The starting design was a nanobody set against the largely helical face of the biofilm development protein YmgB/AriR, touching it with all three CDR loops and part of its framework.

Target: MSQINSVELGGSRFNSTVYISESDVIQDIKIELASSGRLVNNKAIMIKLLERLETEKDVVQSDIFRNALEHVVYRTPDDLI

Starting nanobody: QVQLQESGGGSVQAGGSLRLSCVASGSNLSLIYSDWYRQAPGKQRELVAGISLKGHTLYGDFVKGRFTISRDNAKNTVYLQMDSLKPEDTAVYYCAALIMDESGGYDYYWGHGTQVTVSS

This is the structural model for those sequences.
């Protein structure tokens, strides 16, 4: 499955390779944050991913968003409490 | 130290039911988003169900109303009720969760997995 803004409803299949990688979602979120004048950092990106997960109904998209969330949320022994 | 522990797996005949539990251990945790995944022999891991802090749920298409995810925030526990089990549901089931600790830090955790075997 691929889903990109260039894959608009009713758009050409040829022009609308639906992406879906974690880095593409993260990049779109960074652009969204920057265009709204918001700070672009991992916490802000995480919050946006959580917002998408709250409303996403497609299981493949949800899997991509949670994988992006895992990538953004860095886990190391020094960060465990 | 934060850990996720699944339980409730086992062997069952087709048409039967199992209830999986996933308990997050640690002090003053919040489960922000929780998931169940499964991996059958020779297949890629696939998302079974997800539940948000507010209780919004999502299910994989193959579930077709047979499974129900739920959470008990007081117990830091996520459940998967599995009804009308089929042999193709045989897999290792993994719990995963985004957890906020008492310091306000966030991390994503995975359980060790619990085997579900459905005999025809």
């Amino acid at each position: 499955m691929s889903q990109i803004n260039s894959v608009e409803l009713g758009g050409s299949r040829f022009n609308s390779t639906v992406y879906i990688s974690e880095s593409d979602v993260i990049q779109d979120i960074k652009i969204e944050l920057a265009s709204s004048g918001r700070l672009v950092n991992n916490k802000a990106i995480m919050i946006k991913l959580l917002e998408r997960l709250e409303t996403e109904k497609d299981v493949v998209q949800s899997d991509i968003f949670r994988n992006a969330l895992e990538h953004v949320v860095y886990r190391t022994p020094d960060d465990l409490i | 130290q934060v850990q996720l522990q699944e339980s409730g797996g086992g062997s069952v005949q087709a048409g039967g039911s199992l209830r999986l539990s996933c308990v997050a251990s640690g002090s003053n945790l919040s489960l922000i988003y929780s998931d169940w995944y499964r991996q059958a022999p020779g297949k890629q891991r696939e998302l079974v169900a997800g539940i948000s802090l507010k209780g919004h749920t999502l299910y994989g298409d193959f579930v077709k109303g047979r499974f129900t995810i739920s959470r008990d925030n007081a117990k830091n526990t996520v459940y998967l009720q599995m009804d009308s089990l089929k042999p193709e549901d045989t897999a290792v089931y993994y719990c995963a969760a985004l957890i906020m600790d008492e310091s306000g830090g966030y991390d994503y955790y995975w359980g060790h997995g619990t085997q579900v075997t459905v005999s025809s």

Residues are numbered sequentially along each chain, not by an antibody scheme. The binder's Ile32, Tyr33 and Leu98 covered a hydrophobic patch formed by the target's Leu50, Leu53, Leu69 and Val73. CDR2 lay by the target's Glu54 and Val59, while the binder's Asp35, Tyr37 and Tyr108 surrounded the target's Arg66.

Nothing was measured in a lab: every structure and outcome here was computed. Each design was built on the best one so far, the template, and compared with it.

## Trp58 and Glu107

The first design put tryptophan in place of Leu58, which packed against the target's Val59 and Ser62, and glutamate in place of Asp107, which formed a salt bridge with the target's Arg75. It scored below the template and had no reliable pose. Both side chains grew, and either could have been responsible.

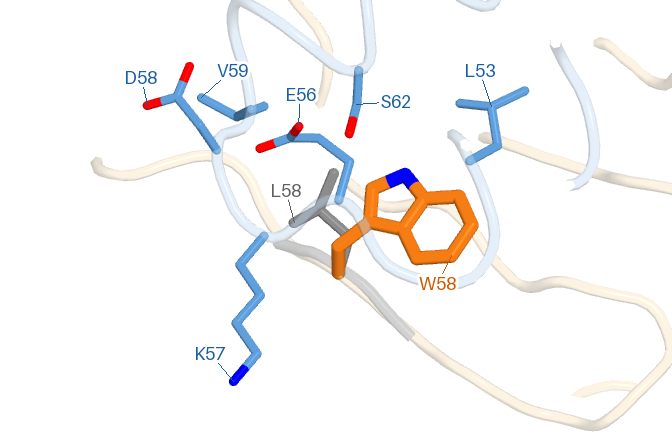
Tryptophan in place of Leu58, overlaid on the template's pose near target Val59 and Ser62, with the old side chain gray, the new one orange and target residues blue. Each close-up shows one of several predicted models, with close polar atoms joined by dashes; some don't hold up in repeat predictions, and the text doesn't count them.

## Leu33

Next came leucine in place of Tyr33, a CDR1 residue resting on the target's Leu53. This was predicted to stabilize the complex greatly, and it became the template. Leu33 and the binder's Leu47 now packed against the target's Arg66, which lost its hydrogen bonds to Tyr37 and Tyr108. Arginine has a long hydrocarbon stem, and leucine may have fitted beside it better than a bulky ring.

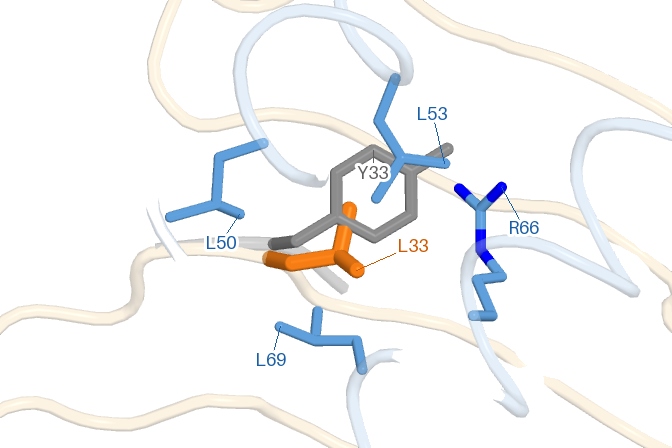
Leucine in place of Tyr33, with target Leu50, Leu53, Arg66 and Leu69.

## His58

This design had histidine in place of Leu58, which now lay against the target's Lys57 and Val59. It scored far below the template. With no dependable pose, there were no contacts to explain why.

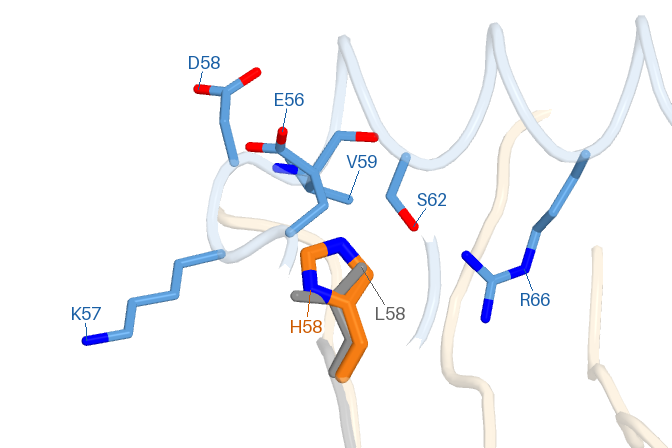
Histidine in place of Leu58, overlaid on the template's pose near target Lys57, Val59 and Arg66.

## Thr52

In CDR2, threonine went in place of Ser52, a hydrogen-bond partner of the target's Glu54. The design scored above the template and replaced it. Threonine kept that bond and added packing against the target's Leu53 and Glu54, while the binder's Lys54 backbone and His56 also engaged Glu54. The extra methyl group probably filled space without sacrificing the hydroxyl.

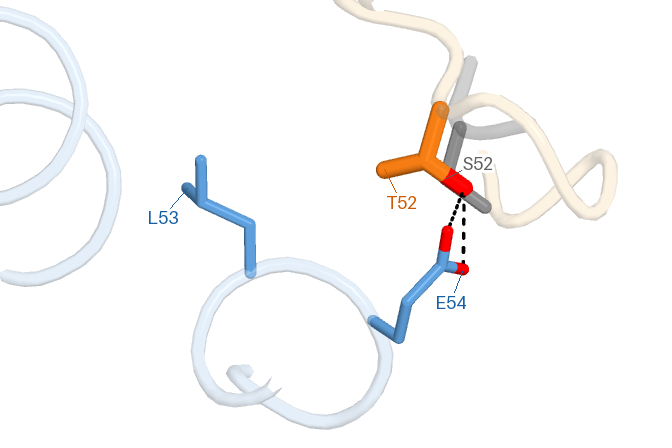
Threonine in place of Ser52, beside target Leu53 and Glu54.

## Phe59

The binder's Tyr59 only grazed the target's Val59. With phenylalanine in place of Tyr59, the design scored level with the template and was not kept. The ring stayed just as peripheral, suggesting that its hydroxyl mattered little.

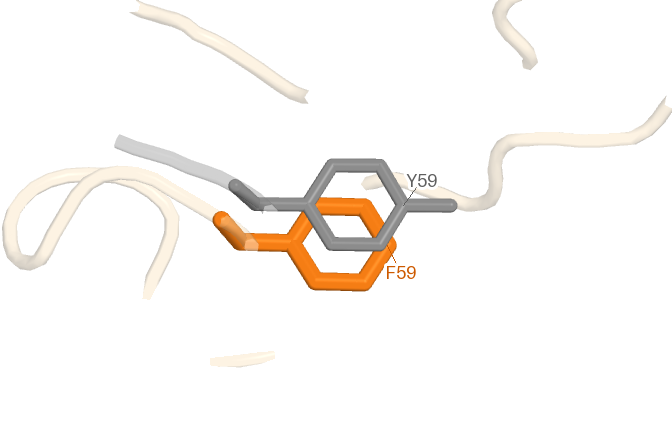
Phenylalanine in place of Tyr59, with no target residue near enough to draw.

## Thr33

Threonine in place of Leu33 altered a residue packed against the target's Arg66. It was predicted to destabilize the complex severely, and no convincing pose emerged. Threonine is shorter and more polar, so it may have covered these hydrophobic surroundings poorly.

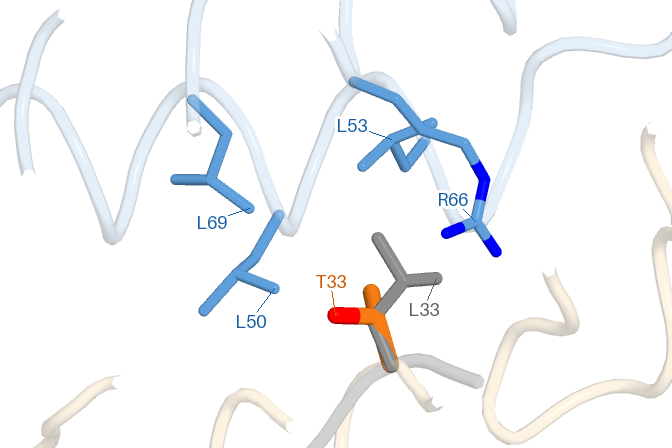
Threonine in place of Leu33, with target Leu50, Leu53, Arg66 and Leu69.

## Trp59 and Glu107

This design combined tryptophan in place of Tyr59 with glutamate in place of Asp107. The old residues merely brushed the target's Val59 and Val73, respectively. It scored far below the template, without a trustworthy pose, and the loss could not be assigned to either mutation.

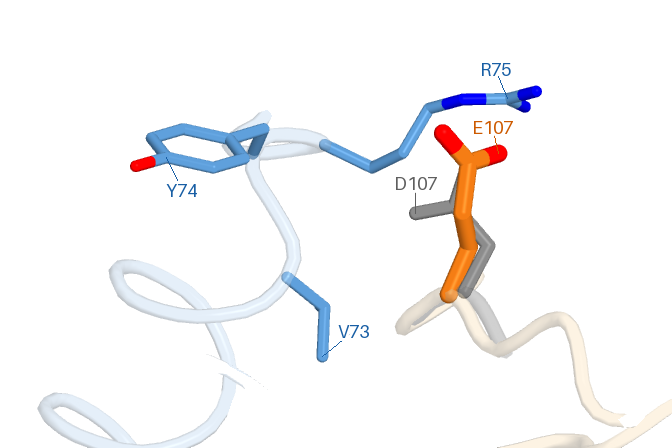
Glutamate in place of Asp107, overlaid on the template's pose near target Val73, Tyr74 and Arg75.

## Thr56 and Lys107

Threonine went in place of His56, which packed on the target's Glu54 and hydrogen-bonded to the backbone of its Glu56. Lysine also went in place of Asp107, at the edge of the target's Val73. The pair was predicted to stabilize the complex, and both were carried forward. Thr56 hydrogen-bonded to Glu54, Lys107 formed a salt bridge with the target's Asp78, and Tyr108 gained packing on the target's Leu69. Both new residues suited acidic partners, though this design could not separate their contributions.

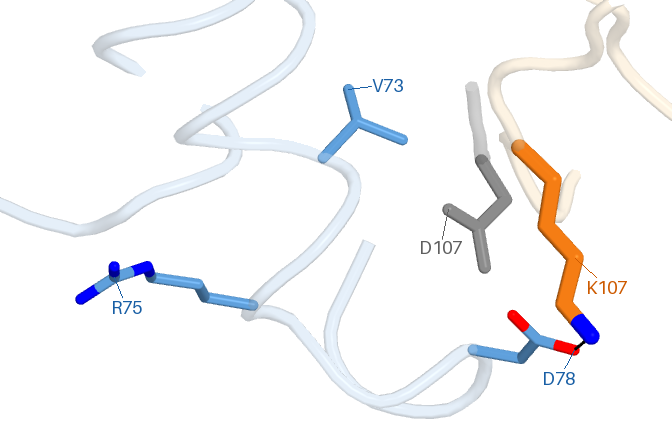
Lysine in place of Asp107, with target Val73, Arg75 and Asp78.

## Arg105

Arginine in place of Gly105 added a side chain where CDR3 had no steady target contact. The design scored about the same as the template, which stayed. Arg105 packed against the target's Asp78 without forming a salt bridge, apparently adding little.

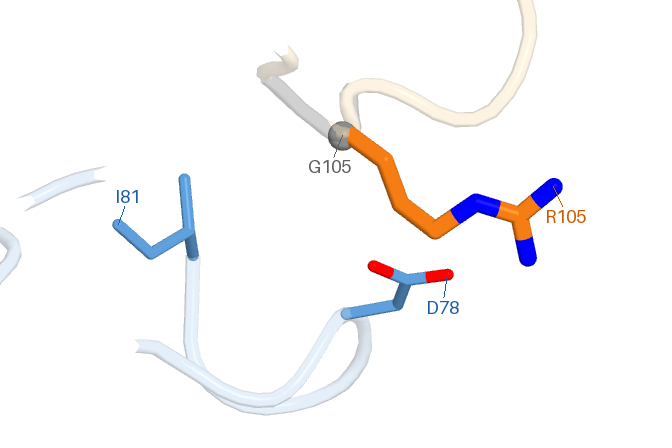
Arginine in place of Gly105, near target Asp78 and Ile81.

## His58 and Arg105

Here histidine in place of Leu58, the neighbor of the target's Lys57 and Val59, accompanied arginine in place of Gly105, which had no regular partner. Predicted stability hardly moved, and neither was kept. His58 packed on the target's Leu53 and Ser62 and hydrogen-bonded to its Arg66 and Glu56 backbone, perhaps offsetting the lost leucine contacts. Arg105 made no lasting contact.

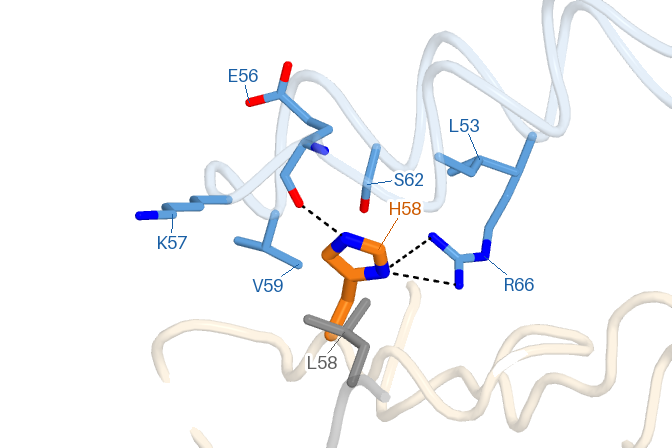
Histidine in place of Leu58, with target Leu53, Glu56, Ser62 and Arg66.

## His58 on the newer template

Histidine in place of Leu58 was then tried alone, again changing the residue against the target's Lys57 and Val59. It scored on a par with the template and was set aside. His58 made the same contacts as in the previous design, so they did not require Arg105. The same mutation had fared far worse before Thr52, Thr56 and Lys107 arrived, suggesting that its effect depended on the rest of the binder.

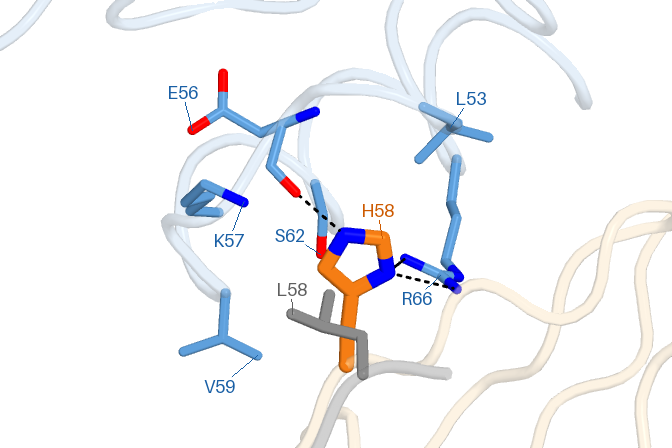
Histidine alone in place of Leu58, with target Leu53, Glu56, Ser62 and Arg66.

## Gly34

Glycine in place of Ser34 trimmed a CDR1 residue with no consistent target contact. The complex was predicted to be about as stable as before, and the template stood. Gly34 found no partner either, and small contact shifts elsewhere seemed to balance out.

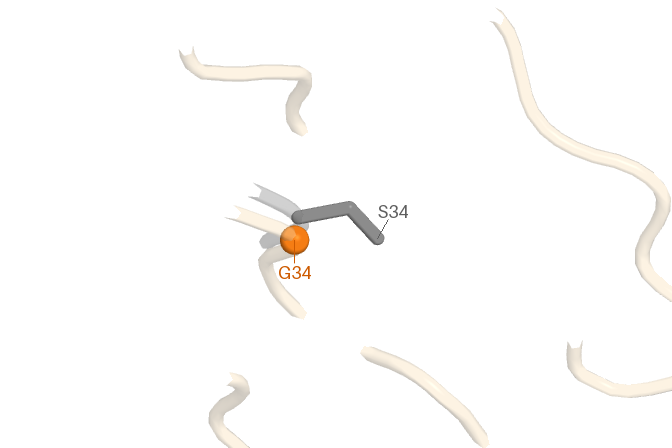
Glycine in place of Ser34, with no target residue close enough to show.

## Asn107

Asparagine in place of Lys107 changed the residue salt-bridged to the target's Asp78. This design scored much like the template and was not adopted. Asn107 only skimmed the target's Val73, and Tyr108 lost its packing on Leu69. The bridge thus appeared dispensable: the earlier gain may have come from Thr56, from removing aspartate, or both.

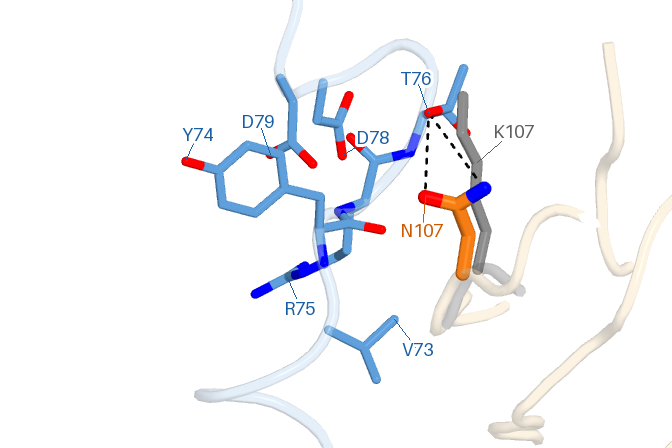
Asparagine in place of Lys107, near target Val73, Arg75 and Asp78.

## Glu100 and Arg105

Glutamate in place of Met100 was paired with arginine in place of Gly105. Neither old residue touched the target steadily. The result scored neither above nor below the template, which was retained. Glu100 found no partner and Arg105 just grazed the target's Asp78 and Ile81, so both probably lay too far out to matter.

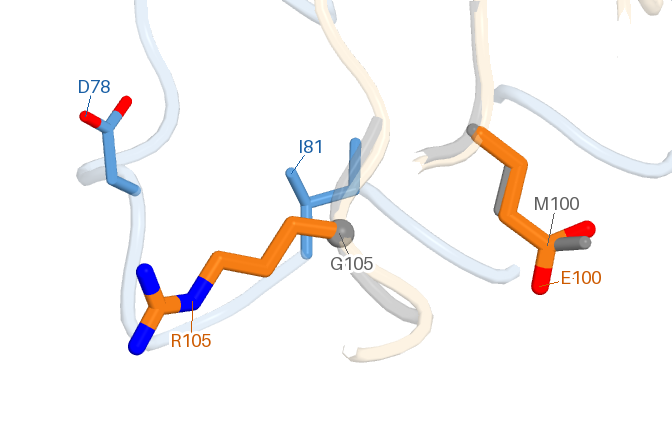
Arginine in place of Gly105 and glutamate in place of Met100, with target Asp78 and Ile81.

## Asp58

Aspartate went in place of Leu58, still packed on the target's Lys57 and Val59. It was predicted to destabilize the complex sharply. Yet Asp58 hydrogen-bonded to the target's Ser62 and formed a salt bridge with its Arg66, so the new contacts did not explain the drop. Since histidine was tolerated on this template, the cost may have come from partly burying a negative charge.

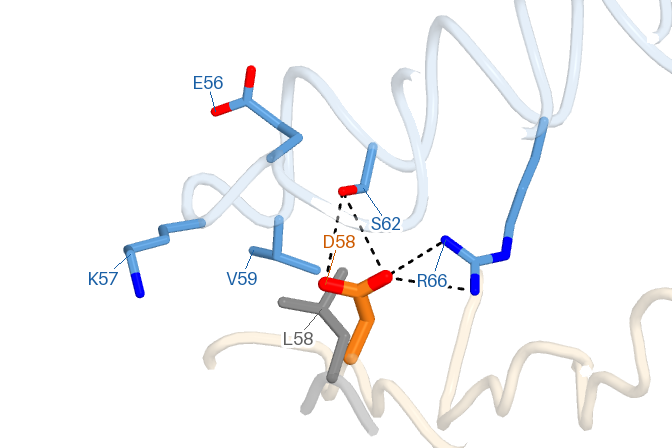
Aspartate in place of Leu58, with target Val59, Ser62 and Arg66.

## Ala53 and Trp59

This design put alanine in place of the binder's Leu53 and tryptophan in place of Tyr59, residues in faint contact with the target's Glu54 and Val59, respectively. It scored far below the template and had no credible pose. Both designs containing Trp59 fared this way, hinting that the ring was too large, but it was never tested alone.

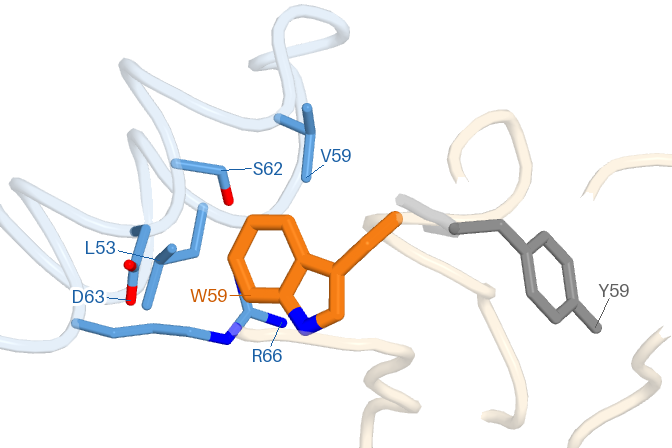
Tryptophan in place of Tyr59, overlaid on the template's pose near target Val59, Ser62 and Asp63.

## What the target wanted

The best design carried Leu33, Thr52, Thr56 and Lys107. It scored far above the start, with a confidently predicted interface.

Final nanobody: QVQLQESGGGSVQAGGSLRLSCVASGSNLSLILSDWYRQAPGKQRELVAGITLKGTTLYGDFVKGRFTISRDNAKNTVYLQMDSLKPEDTAVYYCAALIMDESGGYKYYWGHGTQVTVSS

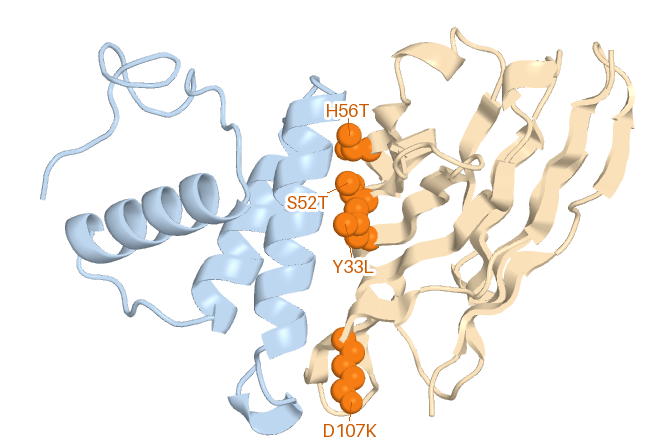
The final complex, with the target pale blue, the binder pale orange and the side chains that differ from the start as orange spheres.

The predictions favored hydrophobic cover for the target's helices. The binder's Leu33, which brought the largest gain, lay against the target's Leu53 and Arg66, outperforming both tyrosine and threonine. Ile32 and Leu98 covered the neighboring patch, and Leu47 and Leu58 met the target's Val59.

They also favored small hydroxyl-bearing side chains around the target's Glu54, most clearly threonine at binder position 52, with Thr56 alongside. Other polar contacts persisted but were never mutated: the binder's Asp35, Tyr37 and Trp110 paired with the target's Arg66, Asp63 and Glu70, respectively. Binder position 107 accepted lysine or asparagine, and the changes at 34, 100 and 105 made little difference.

The predictions argued against threonine at binder position 33 and aspartate at 58, while histidine at 58 was neutral at best. Tryptophan at 58 or 59 and glutamate at 107 were suspect, though only seen in paired mutations. A new salt bridge alone was no sign of better predicted binding.